# Substitutions in a minibinder for a Streptomyces ATP-binding protein

The binder covers a stretch of β-sheet and its adjoining loops on an ATP-binding protein from Streptomyces. This surface mixes arginines, histidines and tryptophans with small serines and threonines. The 85-residue binder meets it mainly through four strands of its own.

Target sequence: MAHGPRAPREARRIARGVLEEAWRVGGETVDAMLLVVSELVTNAVEHARPHLSLRLHREHADRRIWISLTDGGPAAREGAWTASCAADEHGRGMAVIAALSAAHGTSTHPDGRATHWACLRTPA

Starting binder sequence: GRVLKDVDKTVDGIKYLFFIDVEGDYVSVDAPAQRKGSKEVKNAAFAVPKSEVEKVKKYVKNGEDDKLMELLIKIAKKEAPQIYQ

Predicted structure:
């Protein structure tokens, strides 16, 4: 997926296809998941190195979907992220993710890439 | 080329999810896990040790998901024992 200002729209289009067509997820739940997708991708476009990789995984036994975005790690070294603490666009996006997800988090890989994930429940 | 694989399974009351990224001989794994009944999700990201890379690649290629899960849980407990014990 391209790292640029059109990436959130492209990510939402791809995710909608999977959620609605492949997995038949209902409308309000799809909207929440797409908002999470948009916030994850927007944050990476603005603050992380390329390349971006979006993954969706539906649990077999439980009604949860995981949304995972991997990027090349923070573009600005440090502090890297007190900006999520600022009341600006980035802090607002994490608050949206936290409000909509059952769980969310970040992992740092040994090669410096970062993965940001959120888990959302689907209705019966 | 690059191969992506996702698998999940509950083992001994813990839900393991592995996001697997195979790129040549480098295999990276992002591994959230959650004990049943807990709201806490623990996670680690690690590289598959070189000695296990070919076995992981084989199980991914052949769709041997049960063997893949068993091996990755073992690797995760060795690579991040403070998280997955």
């Amino acid at each position: 997926m391209a790292h640029g200002p059109r990436a959130p729209r492209e990510a939402r289009r791809i995710a909608r296809g999977v959620l609605e067509e492949a997995w038949r997820v209902g409308g309000e739940t799809v909207d929440a998941m797409l908002l999470v997708v948009s916030e994850l991708v927007t944050n990476a476009v603005e603050h992380a190195r390329p390349h971006l990789s979006l993954r969706l995984h539906r649990e077999h036994a439980d009604r949860r979907i995981w949304i995972s975005l991997t990027d090349g790690g923070p573009a600005a070294r440090e502090g890297a992220w007190t900006a999520s603490c600022a009341a600006d666009e980035h802090g607002r996006g994490m608050a949206v993710i936290a409000a909509l997800s059952a769980a969310h988090g970040t992992s740092t890989h040994p090669d410096g890439r970062a993965t940001h994930w959120a888990c959302l429940r689907t209705p019966a | 080329g690059r191969v992506l694989k996702d698998v999940d399974k509950t083992v001994d009351g813990i839900k393991y999810l592995f996001f697997i990224d195979v790129e040549g001989d480098y295999v990276s794994v992002d591994a959230p896990a959650q004990r049943k009944g807990s709201k806490e999700v623990k996670n680690a990201a690690f590289a598959v040790p070189k000695s296990e890379v070919e076995k992981v690649k084989k199980y991914v290629k052949n769709g041997e998901d049960d063997k893949l899960m068993e091996l990755l849980i073992k690797i995760a407990k060795k690579e991040a024992p403070q998280i997955y014990q």

All structures and outcomes here are computed, so however plausible an effect on binding seems, it is only a prediction. Each step alters the binder and is compared with the current lead, initially the starting design.

## 1. What does arginine in place of Phe19 do?

Phe19, on the binder's second strand, rests against target Arg55, His57 and Ser68.

Result: The variant comes out far behind in the prediction and is dropped. No reliable binding position emerges. A positive charge probably makes a poor replacement for a nonpolar ring beside target Arg55.

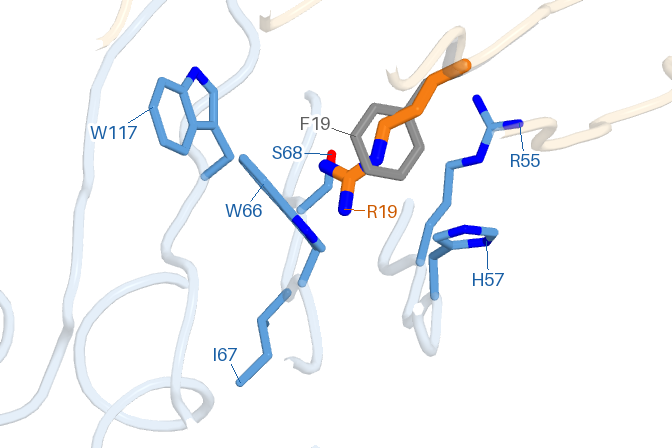
Arginine in place of Phe19, overlaid on the earlier pose near target Arg55, His57 and Ser68, with the old side chain gray, the new one orange and target residues blue. Dashes in these pictures mark polar contacts in a single prediction; the text counts only contacts that most of the models share.

## 2. How does leucine in place of Asn43 fare?

Asn43, on the fourth strand, hydrogen-bonds to target Ser107 and touches Trp117.

Result: The predicted effect is negative, so Asn43 stays. Leucine touches target Gly105, Thr106 and Trp117 but loses Ser107, which may explain the setback.

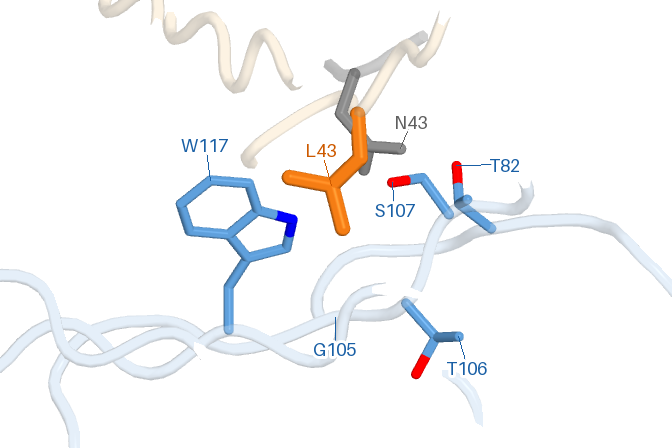
Leucine in place of Asn43, near target Gly105, Thr106, Ser107 and Trp117.

## 3. What about phenylalanine in place of Leu4 and tyrosine in place of Asp8?

Both sit on the first strand. Leu4 lies against target Arg55, while Asp8 hydrogen-bonds to His57 and His60 and touches Glu59.

Result: The pair is predicted to diminish binding sharply and is discarded. The binder's placement becomes uncertain. Losing the aspartate's hydrogen bonds could matter, but either substitution may be responsible.

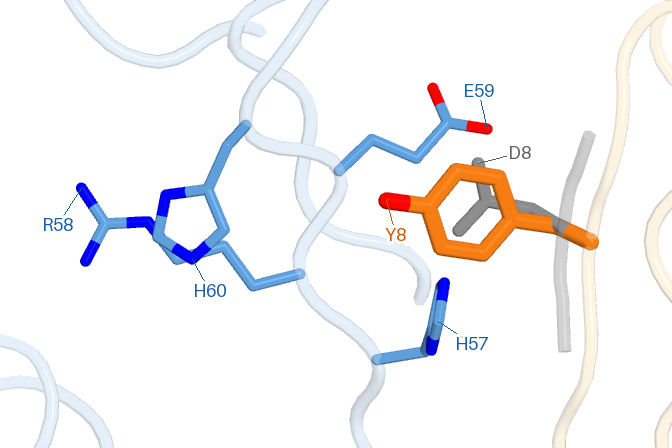
Tyrosine in place of Asp8, near target His57, Glu59 and His60.

## 4. What follows from tyrosine in place of Lys5 and histidine in place of Asp8?

Lys5 hydrogen-bonds through its backbone to target Arg55, and Asp8 engages target His57 and His60.

Result: This variant falls far behind in the prediction, with no dependable pose, and is set aside. Both pairs remove Asp8, which suggests it matters, though neither isolates it.

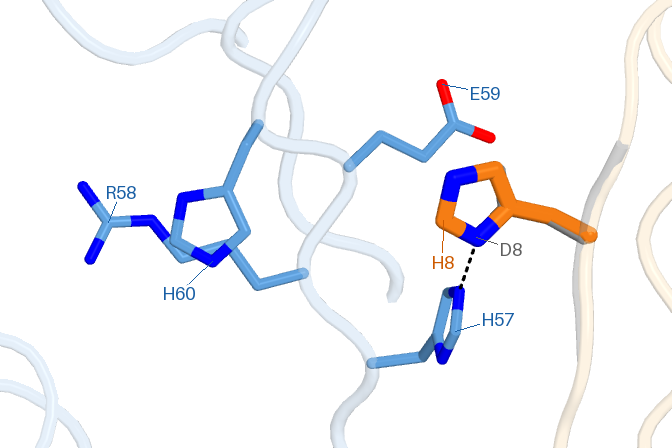
Histidine in place of Asp8, near target His57, Glu59 and His60.

## 5. How does tyrosine in place of Phe19 compare?

Tyrosine adds a hydroxyl to the ring that meets target Arg55, His57 and Ser68.

Result: The predicted effect is strongly negative, and Phe19 remains. The complex cannot be modelled with confidence. The site may lack room or a partner for an extra polar group.

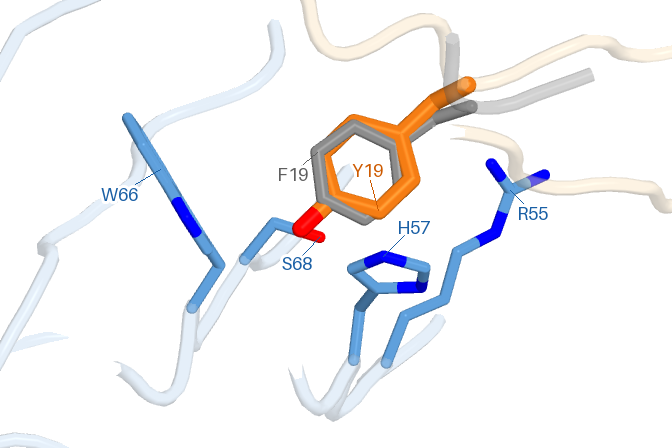
Tyrosine in place of Phe19, near target Arg55, His57 and Ser68.

## 6. What do glutamate in place of Leu4 and threonine in place of Asp21 do?

Leu4 leans on target Arg55, and Asp21, on the second strand, forms a salt bridge with target Arg113.

Result: The pair comes out ahead in the prediction and becomes the current lead. Glu4 makes a salt bridge to target Arg55 and a hydrogen bond to Ser53, while Thr21 hydrogen-bonds to Arg55. Binder Glu23 takes over the bridge to target Arg113. Better polar pairing around Arg55 probably helps, although the two contributions cannot be separated.

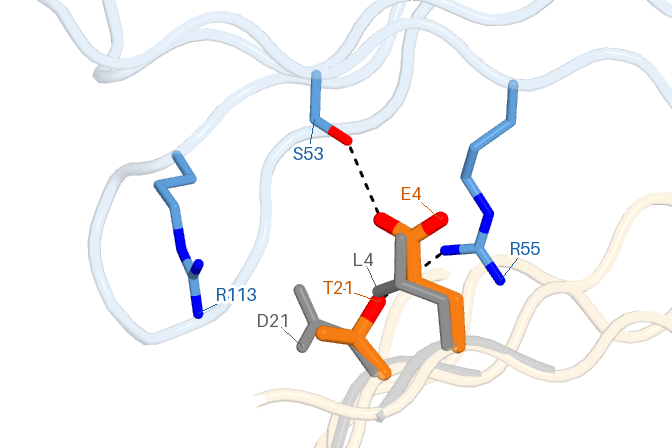
Glutamate in place of Leu4 and threonine in place of Asp21, near target Ser53, Arg55 and Arg113.

## 7. What happens with threonine in place of Asp30?

Asp30, on the third strand, hydrogen-bonds to target Ser107, His109 and Thr115.

Result: This is predicted to diminish binding greatly, so Asp30 is kept. Threonine retains the bonds to His109 and Thr115 but misses Ser107. A charged carboxylate seems better able to serve all three partners than one hydroxyl.

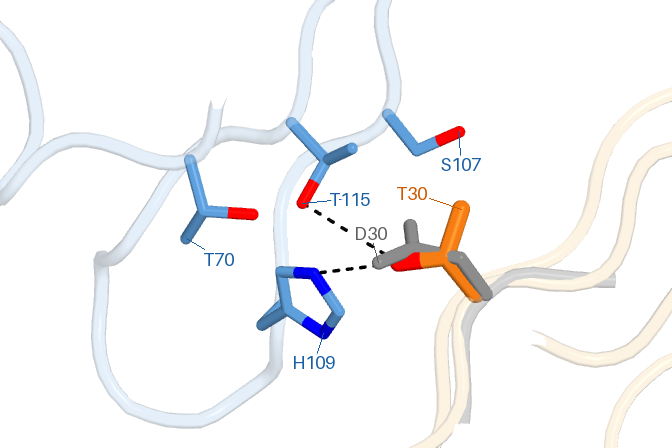
Threonine in place of Asp30, near target Ser107, His109 and Thr115.

## 8. What about serine in place of Val29?

Val29, also on the third strand, only grazes target His109.

Result: In the prediction the variant lands far behind, without a trustworthy pose, and is dropped. So faint a contact cannot explain this. Valine favors β-strands and may support the binder's own fold.

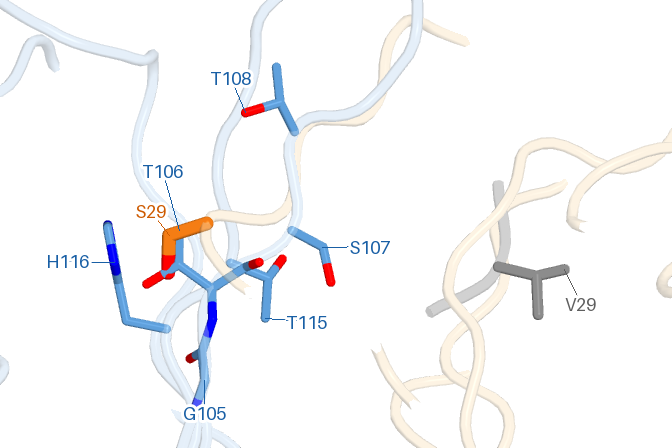
Serine in place of Val29, overlaid on the earlier pose near target Ser107, Thr108 and Thr115.

## 9. How does aspartate in place of Ser28 fare?

In the current lead, Ser28 makes only slight contact with target His109 and Arg113.

Result: The predicted effect is negative, and Ser28 stays. Aspartate hydrogen-bonds to His109 and forms a salt bridge with Arg113, but binder Glu23 loses its own bridge there, and binder Asp8 loses a hydrogen bond to target His60. The new charge may simply displace an existing partner.

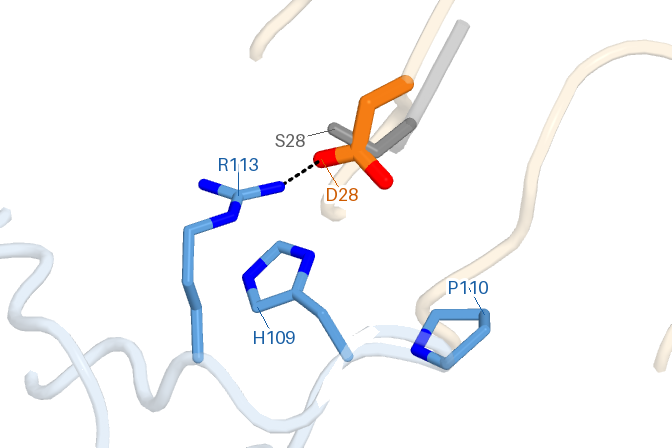
Aspartate in place of Ser28, near target His109 and Arg113.

## 10. What does phenylalanine in place of Lys15 do?

Lys15, on the second strand, forms salt bridges with target Glu59 and Asp62.

Result: The substitution is predicted to boost binding and joins the current lead. The ring settles against target Glu59 and Trp66. Covering the tryptophan is plausibly worth more than salt bridges, which often add little when exposed to water.

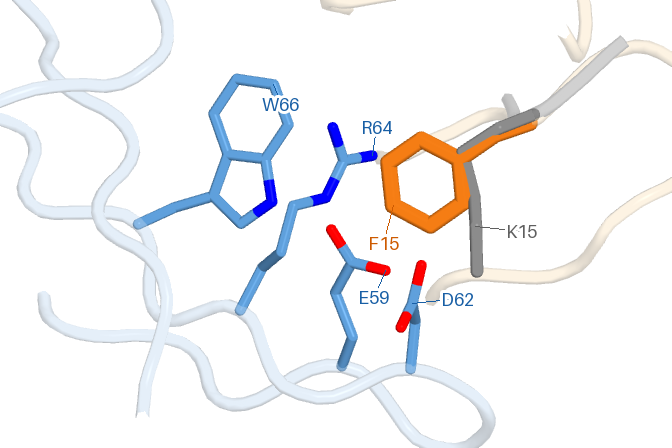
Phenylalanine in place of Lys15, near target Glu59, Asp62 and Trp66.

## 11. What follows from histidine in place of Phe19?

Phe19 again lies across target Arg55, His57 and Ser68.

Result: Histidine comes out far behind in the prediction and is not kept. It touches only Arg55, and binder Arg2, Lys5 and Asp6 each lose a hydrogen bond to the target. The smaller, more polar ring apparently fills the site poorly.

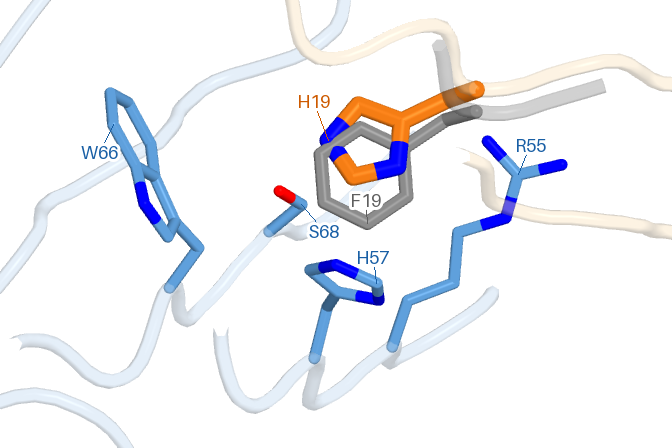
Histidine in place of Phe19, near target Arg55, His57 and Ser68.

## 12. What about arginine in place of Phe19 and histidine in place of Val29?

Phe19 covers target Arg55, His57 and Ser68, while Val29 just brushes target His109.

Result: The predicted effect is strongly negative, leaving the current lead unchanged. Binder Arg19 hydrogen-bonds to Ser68 but gives up the other two contacts, and binder His29 remains marginal. Step 1 suggests the arginine alone could account for this.

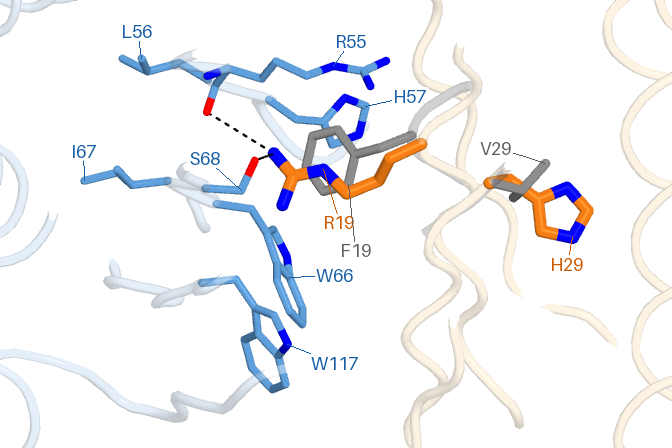
Arginine in place of Phe19 and histidine in place of Val29, with target Arg55, His57, Trp66 and Ser68.

## 13. What happens with glutamine in place of Ile20?

Ile20, on the second strand, hydrogen-bonds to target Arg55 through its backbone.

Result: Glutamine is predicted to diminish binding severely and is discarded. No convincing pose appears. Since glutamine has the same backbone, the cause may be lost hydrophobic packing within the binder.

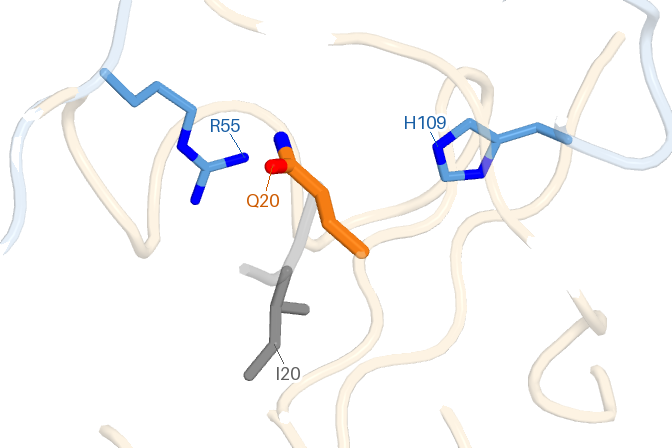
Glutamine in place of Ile20, overlaid on the earlier pose near target Arg55 and His109.

## 14. How does phenylalanine in place of Asn43 compare?

Asn43 still hydrogen-bonds to target Ser107 and rests on Trp117.

Result: The variant comes out about level in the prediction, so Asn43 is retained. Unlike leucine, the ring touches both target residues, perhaps making up for the lost hydrogen bond.

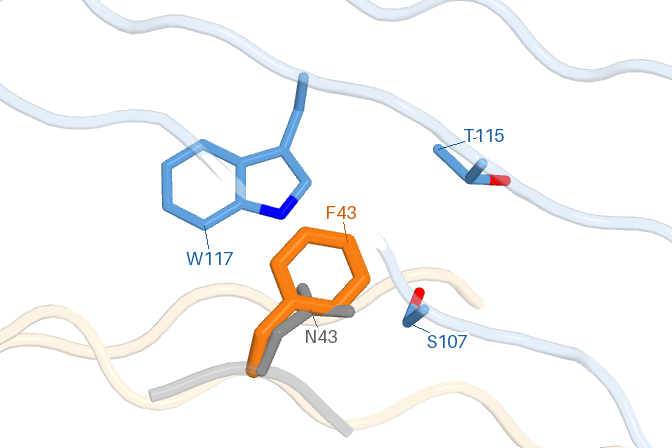
Phenylalanine in place of Asn43, near target Ser107 and Trp117.

## 15. What does phenylalanine in place of Pro32 do?

Pro32, on the third strand, sits against target Trp66.

Result: The predicted effect is positive, and this variant becomes the current lead. The ring reaches both target Trp66 and Trp117, and binder Asn43 gains a hydrogen bond to Trp117. Burying more aromatic surface is the likely benefit.

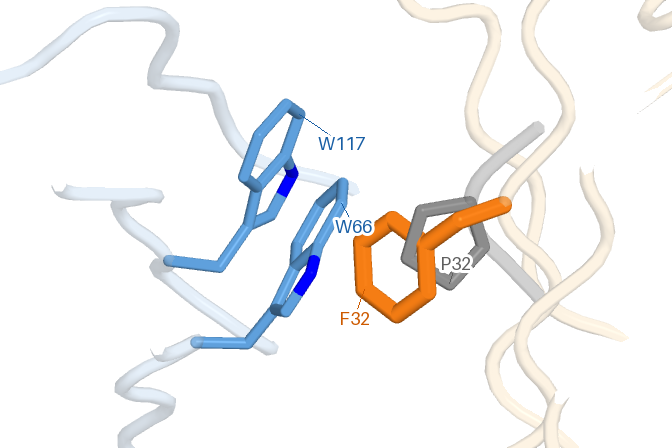
Phenylalanine in place of Pro32, near target Trp66 and Trp117.

## 16. What about tyrosine in place of Phe15 and asparagine in place of Ala45?

Phe15 touches target Glu59 and Trp66, and Ala45, on the fourth strand, touches target His109.

Result: The pair comes out behind in the prediction and is dropped. Tyr15 keeps the same partners, and Asn45 adds hydrogen bonds to target Ser107 and His109. Binder Glu4 and Asp8 each lose a hydrogen bond, but the contacts do not show which substitution is responsible.

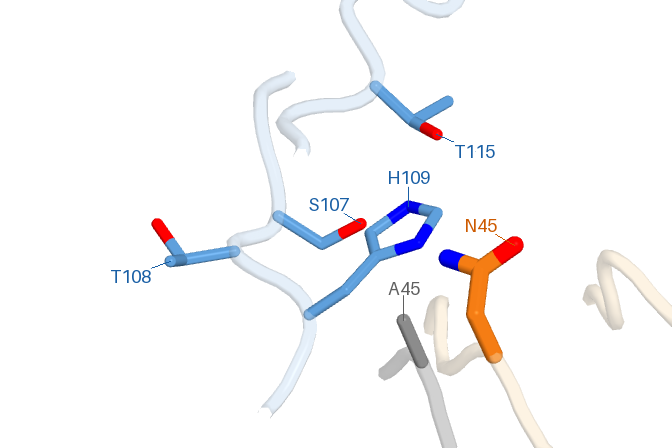
Asparagine in place of Ala45, near target Ser107 and His109.

## What does this target want from a binder?

The best design comes from step 15 and carries Glu4, Phe15, Thr21 and Phe32. It comes out far ahead of the start in the prediction, with a confidently modelled interface.

Final binder sequence: GRVEKDVDKTVDGIFYLFFITVEGDYVSVDAFAQRKGSKEVKNAAFAVPKSEVEKVKKYVKNGEDDKLMELLIKIAKKEAPQIYQ

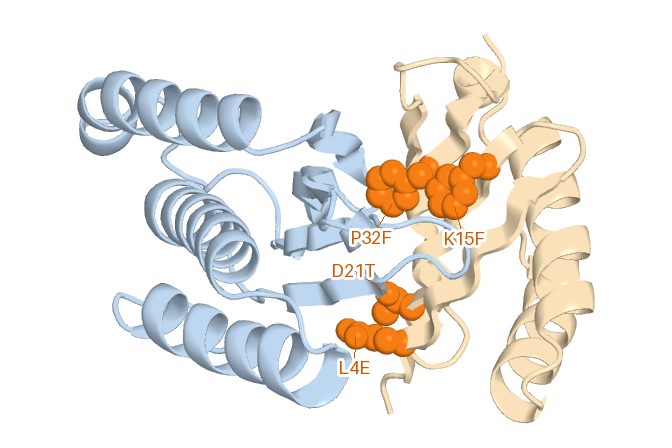
The final complex, with the target pale blue, the binder pale orange and side chains that differ from the start as orange spheres.

The predictions favor nonpolar rings at three binder positions: Phe19 over target Arg55, His57 and Ser68, Phe15 against Trp66, and Phe32 against both Trp66 and Trp117.

Around these, they favor matched polar groups. Binder Glu4 and Thr21, tested only together, engage target Arg55, and binder Asp30 links target Ser107, His109 and Thr115. Binder Asp8 appears worth keeping for target His57 and His60, though it is never changed alone. Binder position 43 accepts asparagine or phenylalanine, both of which reach target Ser107 and Trp117.

The predictions disfavor polar or charged replacements for binder Phe19, and polar ones for Ile20 and Val29, whose side chains may support the fold. They also caution against adding hydrogen bonds or salt bridges where existing ones are lost in exchange.